Client: How does a binder grip a site where exposed hydrophobic side chains sit among polar groups and loop backbone that need hydrogen-bond partners? My target is a limonene-1,2-epoxide hydrolase domain-containing protein from Alphaproteobacteria, and I have a 73-residue minibinder.

Target: MSGALEEVLSFFGEWGLAKADMIEAMRRRFTDQTVWENVGIATTVGFGQAMVFLEGFSAQYPFERGEVIVHHAAVIGNVVLTERTDIFYDAADKAIATIRLMGIFEMDGPKILAWRDYFDTKAGF

Starting binder: SFNFNLNASGANEEIARLYLKQIFALMMAIGQLALKKKTASGEDKEEIEELIELLQEIIEIVMEEKKEFIESN

Modelled complex:
């Protein structure tokens, strides 16, 4: 299995647990240069800005845990392509946000250099 | 026929994207205020909380407008 693919799947496994695990998974893998993008909608640069977004998202969608369902994944060198569904659950285990999306990760070893998500603008929000 | 709807479909996608840009920008603003609130006290903290509530109300309005737009188009 490619090192980049293994790193991204490991990230999803950790990211898709409790909110604290999601934050820690991002802290370990984001650099101050990491570009995280919801393509055509919003961009953050670095871990600090990503946490600002997560804080605002959490205020609107108060979740206790996530879940990442990977439908398909592929890798070309350091670039990982994913088809997935991300689900956020509240304290009562009710899904309060569900996003079906395609995502691209540009990796440098265990670090995420760039993370771009593409989703249907009619879905979710 | 089907071809005359291509420009309308493109415009609808652009409008849906504009709603999402507004929602995400408001989330970023709330996030910045929430972090600022962690070190605020007294009247400053109360003012920040009031601003967050206002922005959340605006998000709900934008989300409802987007929902109505999607359902109508």
């Amino acid at each position: 299995m490619s090192g980049a693919l293994e790193e991204v799947l490991s990230f999803f496994g950790e990211w898709g647990l409790a909110k604290a695990d999601m934050i820690e998974a991002m802290r370990r893998r984001f650099t101050d240069q990491t570009v995280w993008e919801n393509v055509g909608i919003a961009t953050t640069v670095g871990f600090g800005q990503a946490m600002v977004f997560l804080e605002g998202f959490s205020a609107q969608y108060p979740f206790e845990r996530g879940e990442v369902i990977v439908h398909h994944a592929a890798v070309i060198g350091n670039v990982v392509l994913t088809e997935r569904t991300d689900i956020f659950y509240d304290a009562a285990d009710k899904a309060i946000a569900t996003i079906r999306l395609m995502g691209i990760f540009e990796m440098d070893g265990p670090k995420i250099l760039a993370w771009r998500d593409y989703f249907d603008t009619k879905a979710g929000f | 026929s089907f071809n005359f709807n291509l420009n309308a479909s493109g415009a609808n996608e652009e409008i849906a994207r504009l709603y999402l840009k507004q929602i995400f920008a408001l989330m970023m603003a709330i996030g910045q205020l929430a972090l600022k609130k962690k070190t605020a006290s007294g009247e400053d903290k109360e003012e920040i909380e009031e601003l967050i509530e206002l922005l959340q109300e605006i998000i709900e309005i934008v989300m409802e407008e987007k929902k109505e737009f999607i359902e109508s188009n």

Consultant: The binder's first helix lays L20, F24, M27 and M28 across a patch that includes target I41, V52, F53 and F125. Its second helix meets target Q60 and the loop around target T121. All structures and outcomes here are model predictions, untested by experiment. Each variant is compared with the baseline, the best design so far.

Client: What about A16→Y/Q32→E/K66→R in the binder? A16 only grazes target T121, Q32 rests on target V52, and K66 hydrogen-bonds to the backbone of target T121 and F125.

Consultant: Predicted affinity increases, and all three edits enter the baseline. Y16 packs against target T121 and K122, E32 stays on V52, and R66 bonds to the backbone of T121 and A123. Binder Q56 loses a hydrogen bond. Fuller coverage of the loop may explain the gain, but no edit can be credited alone.

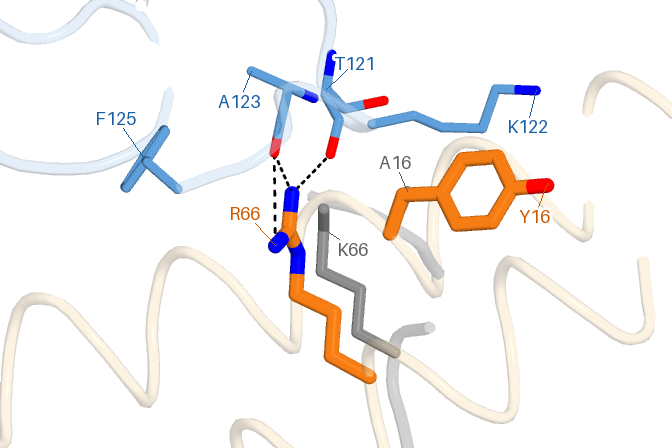
K66→R and A16→Y beside target T121, K122, A123 and F125, with old side chains gray, new ones orange and target residues blue. Here and below, any dashes link polar atoms that lie close in one sampled model; a bond that most other predictions lack is treated as absent in the text.

Client: And E13→Q/R17→F/M28→W? E13 hydrogen-bonds to target T121, R17 lies against target G40 and T121, and M28 against target T44, V52 and F53.

Consultant: Predicted affinity decreases sharply. Q13 and F17 hardly reach the loop, while W28 picks up target Q49 but loses F53. Binder Y16, K21 and F24 also shed contacts, suggesting that the helix sits less snugly.

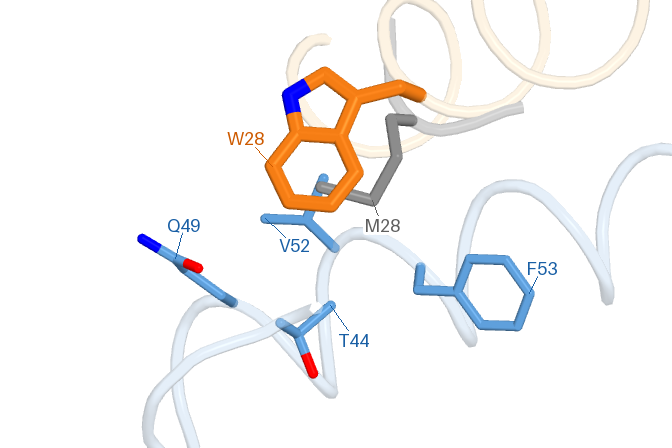
M28→W among target T44, Q49, V52 and F53.

Client: Take E32→D/K38→F/I59→M. E32 touches target V52, K38 forms a salt bridge with target E55, and I59 meets target Q60.

Consultant: The combination is predicted to be neutral, so the baseline stays. D32 only brushes V52, F38 finds no steady partner, and M59 keeps Q60. Binder M27 gains target Y61. The salt bridge looks dispensable, perhaps because water already stabilizes such exposed charges.

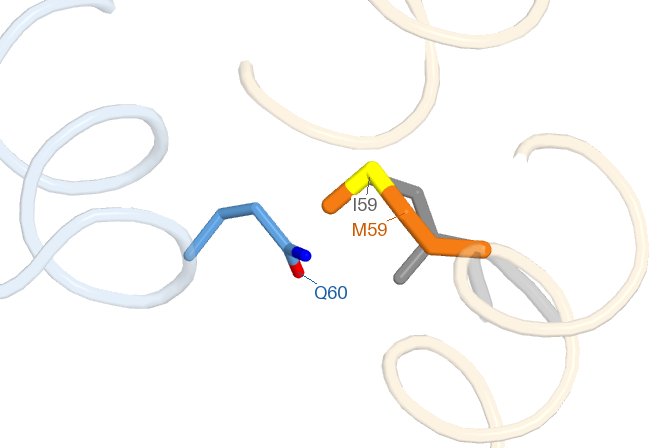
I59→M next to target Q60.

Client: What of M28→Q/R66→V? M28 covers target T44, V52 and F53, and R66 bonds to the target loop's backbone.

Consultant: This is predicted to be strongly deleterious, and no reliable binding pose emerges. Glutamine would put a polar amide on a largely nonpolar patch, and valine's side chain cannot donate hydrogen bonds. Either could be responsible.

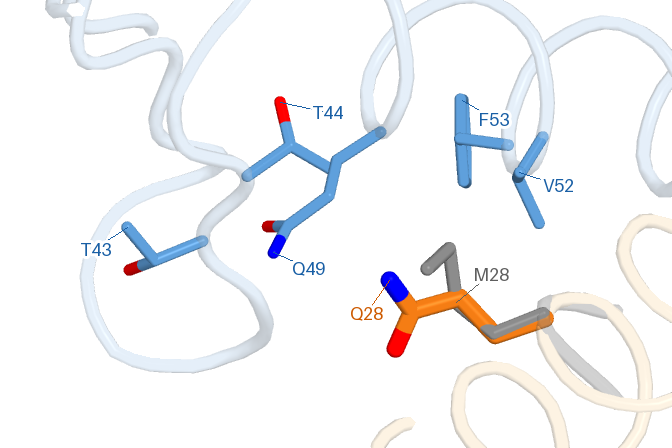
M28→Q near target T43, T44, Q49, V52 and F53, with the variant laid onto the baseline's pose.

Client: Consider E13→D/F24→Y/G31→D. E13 bonds to target T121, F24 nestles among target N38, I41, A42, F53 and F125, and G31 skims target V52, E55 and G56.

Consultant: Predicted affinity decreases steeply, leaving the complex without a trustworthy model. D13 may fall short of its partner, Y24 adds a hydroxyl in hydrophobic surroundings, and D31 could crowd the target helix near acidic E55.

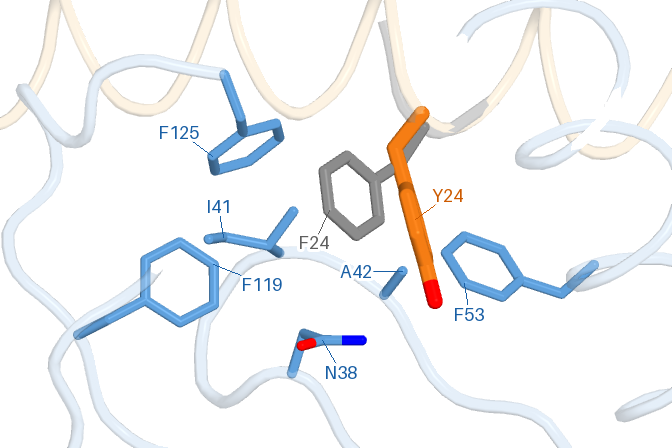
F24→Y among target N38, I41, A42, F53, F119 and F125, with the variant laid onto the baseline's pose.

Client: How does K21→Q/I30→M/R66→E fare? K21 leans on target I41, I30 lightly touches target G56 and A59, and R66 bonds to the backbone of target T121 and A123.

Consultant: There is a large decrease in predicted affinity. Q21 adds a bond to target G40's backbone and M30 packs against target A59 and Q60, but E66 merely grazes the loop, and binder E13 and R17 lose their packing on T121. Glutamate cannot donate to backbone carbonyls as arginine can, which probably outweighs the added contacts.

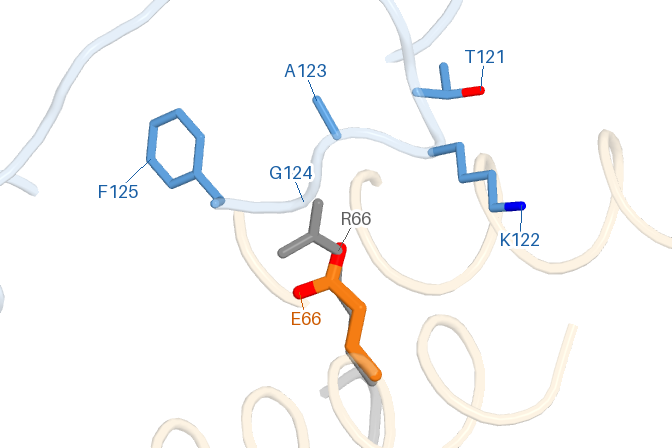
R66→E beside target T121, K122, A123, G124 and F125.

Client: Suppose we make E13→Y/K21→D, replacing side chains that contact target T121 and I41, respectively.

Consultant: That is predicted to be highly deleterious. Neither new residue holds a steady contact, and binder R17 and L20 slip off T121, with L20 also losing I41. Aspartate lacks lysine's long nonpolar stem, which may have helped seat the helix.

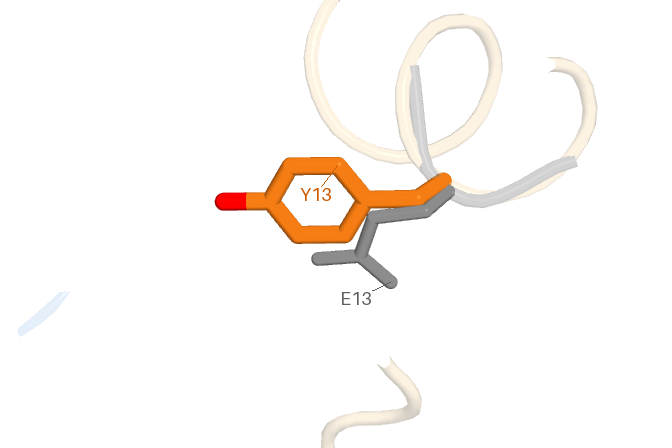
E13→Y with the old binder laid onto the new pose, where no target residue is close enough to draw.

Client: What happens with E13→D/R66→H? Both original residues hydrogen-bond to the target loop around T121.

Consultant: Predicted affinity decreases greatly, and the binder's placement becomes uncertain. Both replacements are shorter, so the loop may lose its grip from both helices at once.

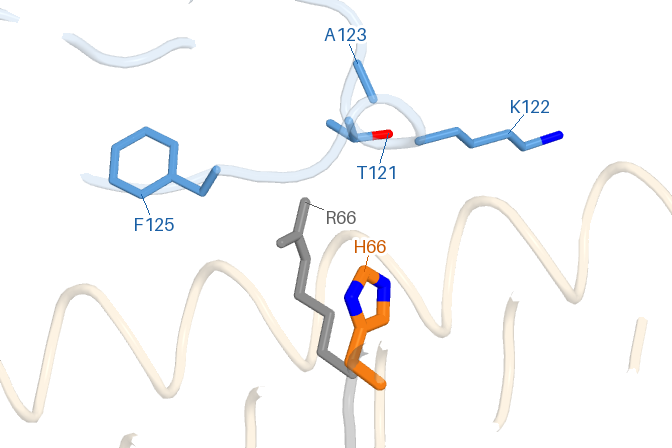
R66→H near target T121, K122, A123 and F125.

Client: And E13→S/Y16→M/K38→E? E13 bonds to target T121, Y16 covers target T121 and K122, and K38 pairs with target E55.

Consultant: The set is predicted to be deleterious. M16 keeps both of tyrosine's partners, but S13 scarcely reaches T121, binder R17 loses it, and E38 has no stable contact. A looser hold on the loop or repulsion between E38 and target E55 could account for this.

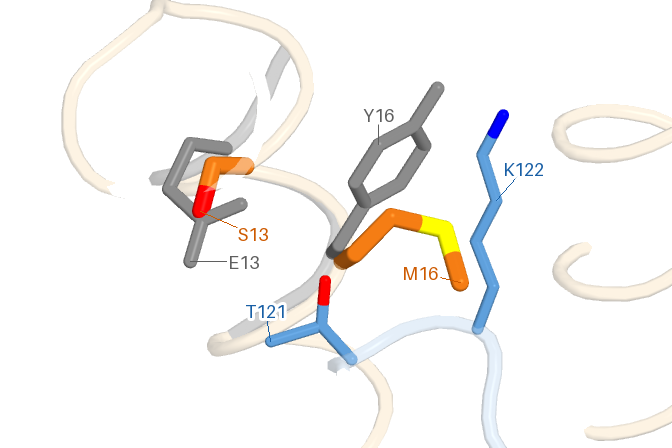
Y16→M and E13→S beside target T121 and K122.

Client: What about Q56→S/I59→P? Binder Q56 just brushes target A59, and binder I59 rests against target Q60.

Consultant: Predicted affinity decreases severely, with no dependable pose. Proline is the likelier cause, since it lacks the backbone NH that a helix needs and could distort the binder's second helix.

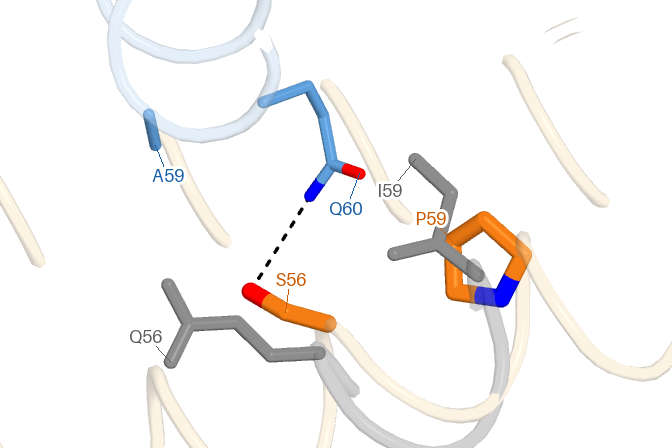
I59→P and Q56→S near target A59 and Q60.

Client: Take Y16→L/Q56→M/R66→Y. Y16 lies on target T121 and K122, Q56 grazes target A59, and R66 bonds to the target loop's backbone.

Consultant: These are predicted to be very deleterious together, and no convincing complex forms. Tyrosine cannot reproduce arginine's several hydrogen-bond donors, and leucine offers the loop less surface than a ring, so both may contribute.

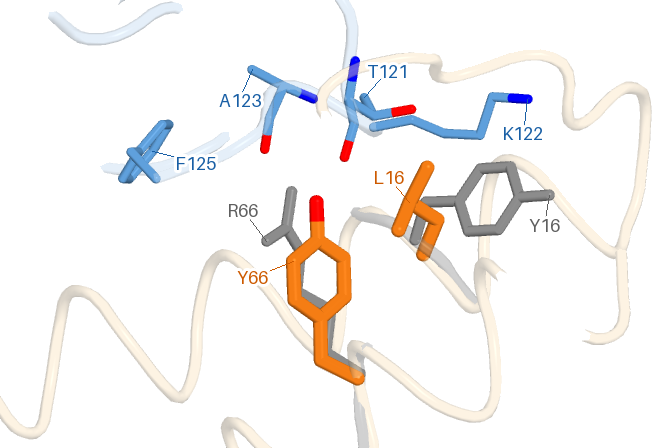
R66→Y and Y16→L near target T121, K122, A123 and F125, with the variant laid onto the baseline's pose.

Client: How about F24→R/L35→F? F24 sits at the center of the target's hydrophobic patch, and L35 touches target V52 and E55.

Consultant: The decrease in predicted affinity is large, and the pose is unresolved. Burying a charge between target I41, F53 and F125 is probably costly, though the bulkier F35 cannot be cleared.

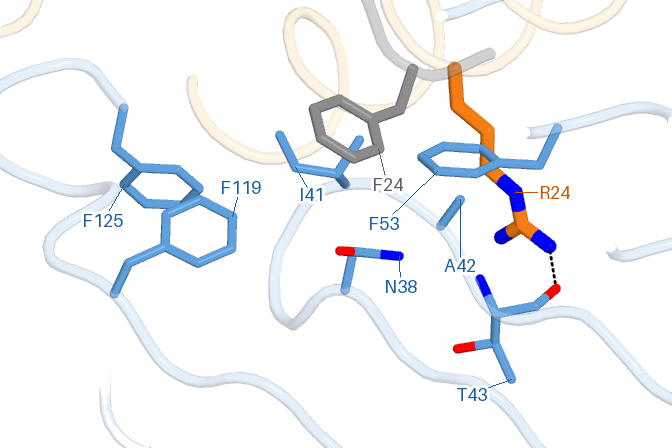
F24→R among target N38, I41, A42, T43, F53, F119 and F125.

Client: Consider L20→I/F24→Y. L20 contacts target I41, T121 and F125, and F24 shares I41 and F125 while also meeting target N38, A42 and F53.

Consultant: Predicted affinity decreases. Both new residues keep the same partners, yet binder E13 and R17 lose target T121. A changed branch point or an added hydroxyl may nudge the helix. Since a pose survives here, Y24 alone probably does not explain its loss in the earlier variant.

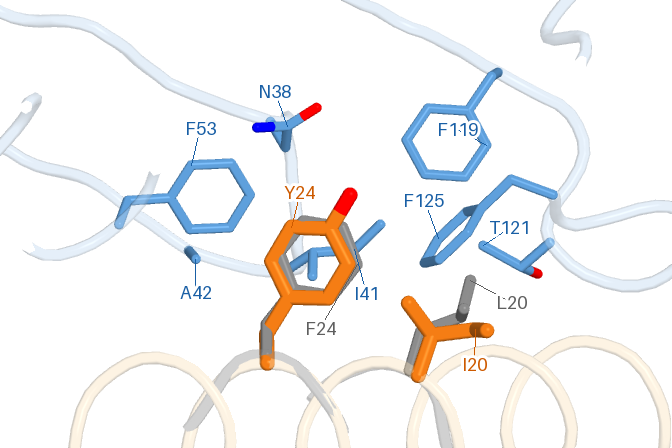
F24→Y and L20→I among target N38, I41, A42, F53, F119, T121 and F125.

Client: And E32→M/M63→L? E32 lies against target V52, and M63 against target Q60 and Y61.

Consultant: Predicted affinity is essentially unchanged, and the baseline stands. M32 still packs on V52, while L63 makes only glancing contact with target Q60, Y61 and F125. Position 32 seems to need no particular charge, and close packing on Y61 appears optional.

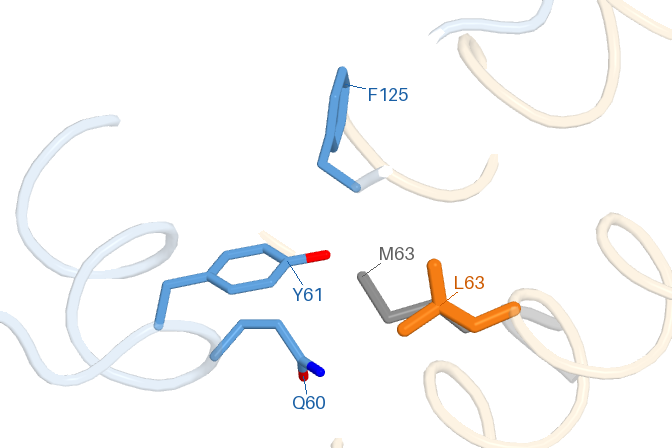
M63→L near target Q60, Y61 and F125.

Client: What of L20→V/K21→R? L20 touches target I41, T121 and F125, and K21 touches target I41.

Consultant: The pair is predicted to be strongly deleterious. V20 trades target F125 for F119, and R21 keeps I41 while bonding to target G40's backbone. Binder E13 and R17 again lose their packing on T121, so these conservative edits may shift the helix against the loop.

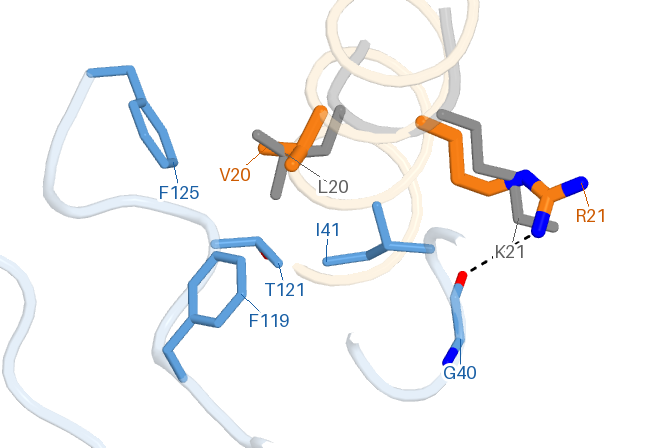
L20→V and K21→R beside target G40, I41, F119, T121 and F125.

Client: Suppose we make R17→K/K38→R. R17 packs against target G40 and T121, and K38 pairs with target E55.

Consultant: Predicted affinity decreases sharply, with no credible pose, although both charges are preserved. Arginine's flat guanidinium may matter at position 17, but the contacts do not explain so large an effect.

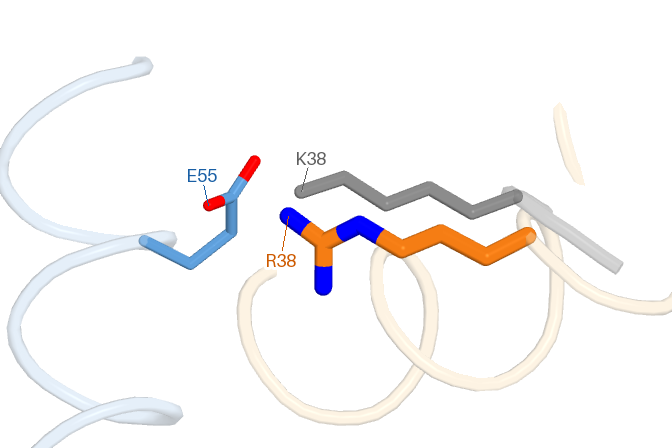
K38→R near target E55, with the variant laid onto the baseline's pose.

Client: How does A34→I/M63→I fare? A34 touches target E55, and M63 touches target Q60 and Y61.

Consultant: It is predicted to be beneficial and becomes the baseline. I34 packs against E55, and I63 keeps Q60 but leaves Y61. Binder R66 adds a bond to target F125's backbone, while binder K38 loses its salt bridge. More nonpolar surface at 34 or a better-seated R66 may help, but the two edits are not separated.

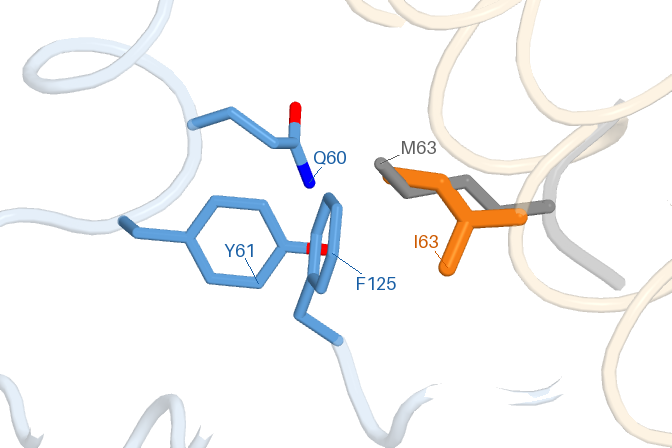
M63→I near target Q60, Y61 and F125.

Client: Which design is best overall, and what does this target want?

Consultant: The best carries A16→Y/Q32→E/A34→I/M63→I/K66→R. Its modelled interface is confident, and its predicted affinity is far above the starting binder's.

Final binder: SFNFNLNASGANEEIYRLYLKQIFALMMAIGELILKKKTASGEDKEEIEELIELLQEIIEIVIEERKEFIESN

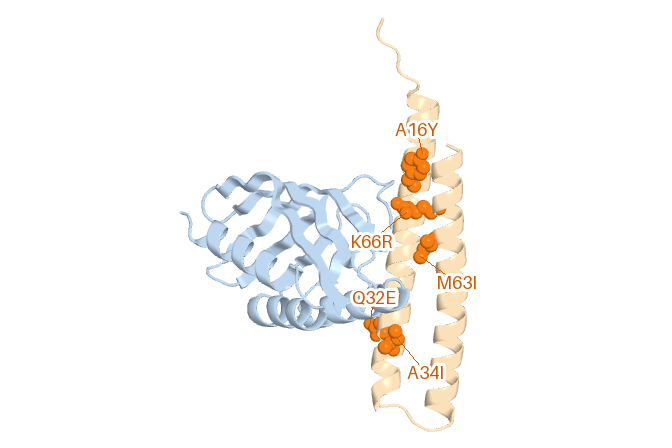
The whole final complex, with the target pale blue, the binder pale orange and side chains that differ from the start shown as orange spheres.

Consultant: The predictions favor a hydrophobic center of binder L20, F24, M27 and M28 over target I41, V52, F53 and F125, with the stem of binder K21 alongside. They also favor holding the target's T121 loop from both helices: glutamate at binder 13, tyrosine at 16, arginine at 17, and a long, positive hydrogen-bond donor at 66. Lost contact with T121 recurs among the variants predicted to bind less well.

The edge is more forgiving. Binder 32 accepts varied side chains, nonpolar residues suit 34, 59 and 63, and the salt bridge from 38 appears unnecessary. The predictions argue against polar or charged groups in the center, β-branched residues at 20, proline in the second helix, and replacing the loop's hydrogen-bond partners. Because every variant combines edits, these preferences remain inferences.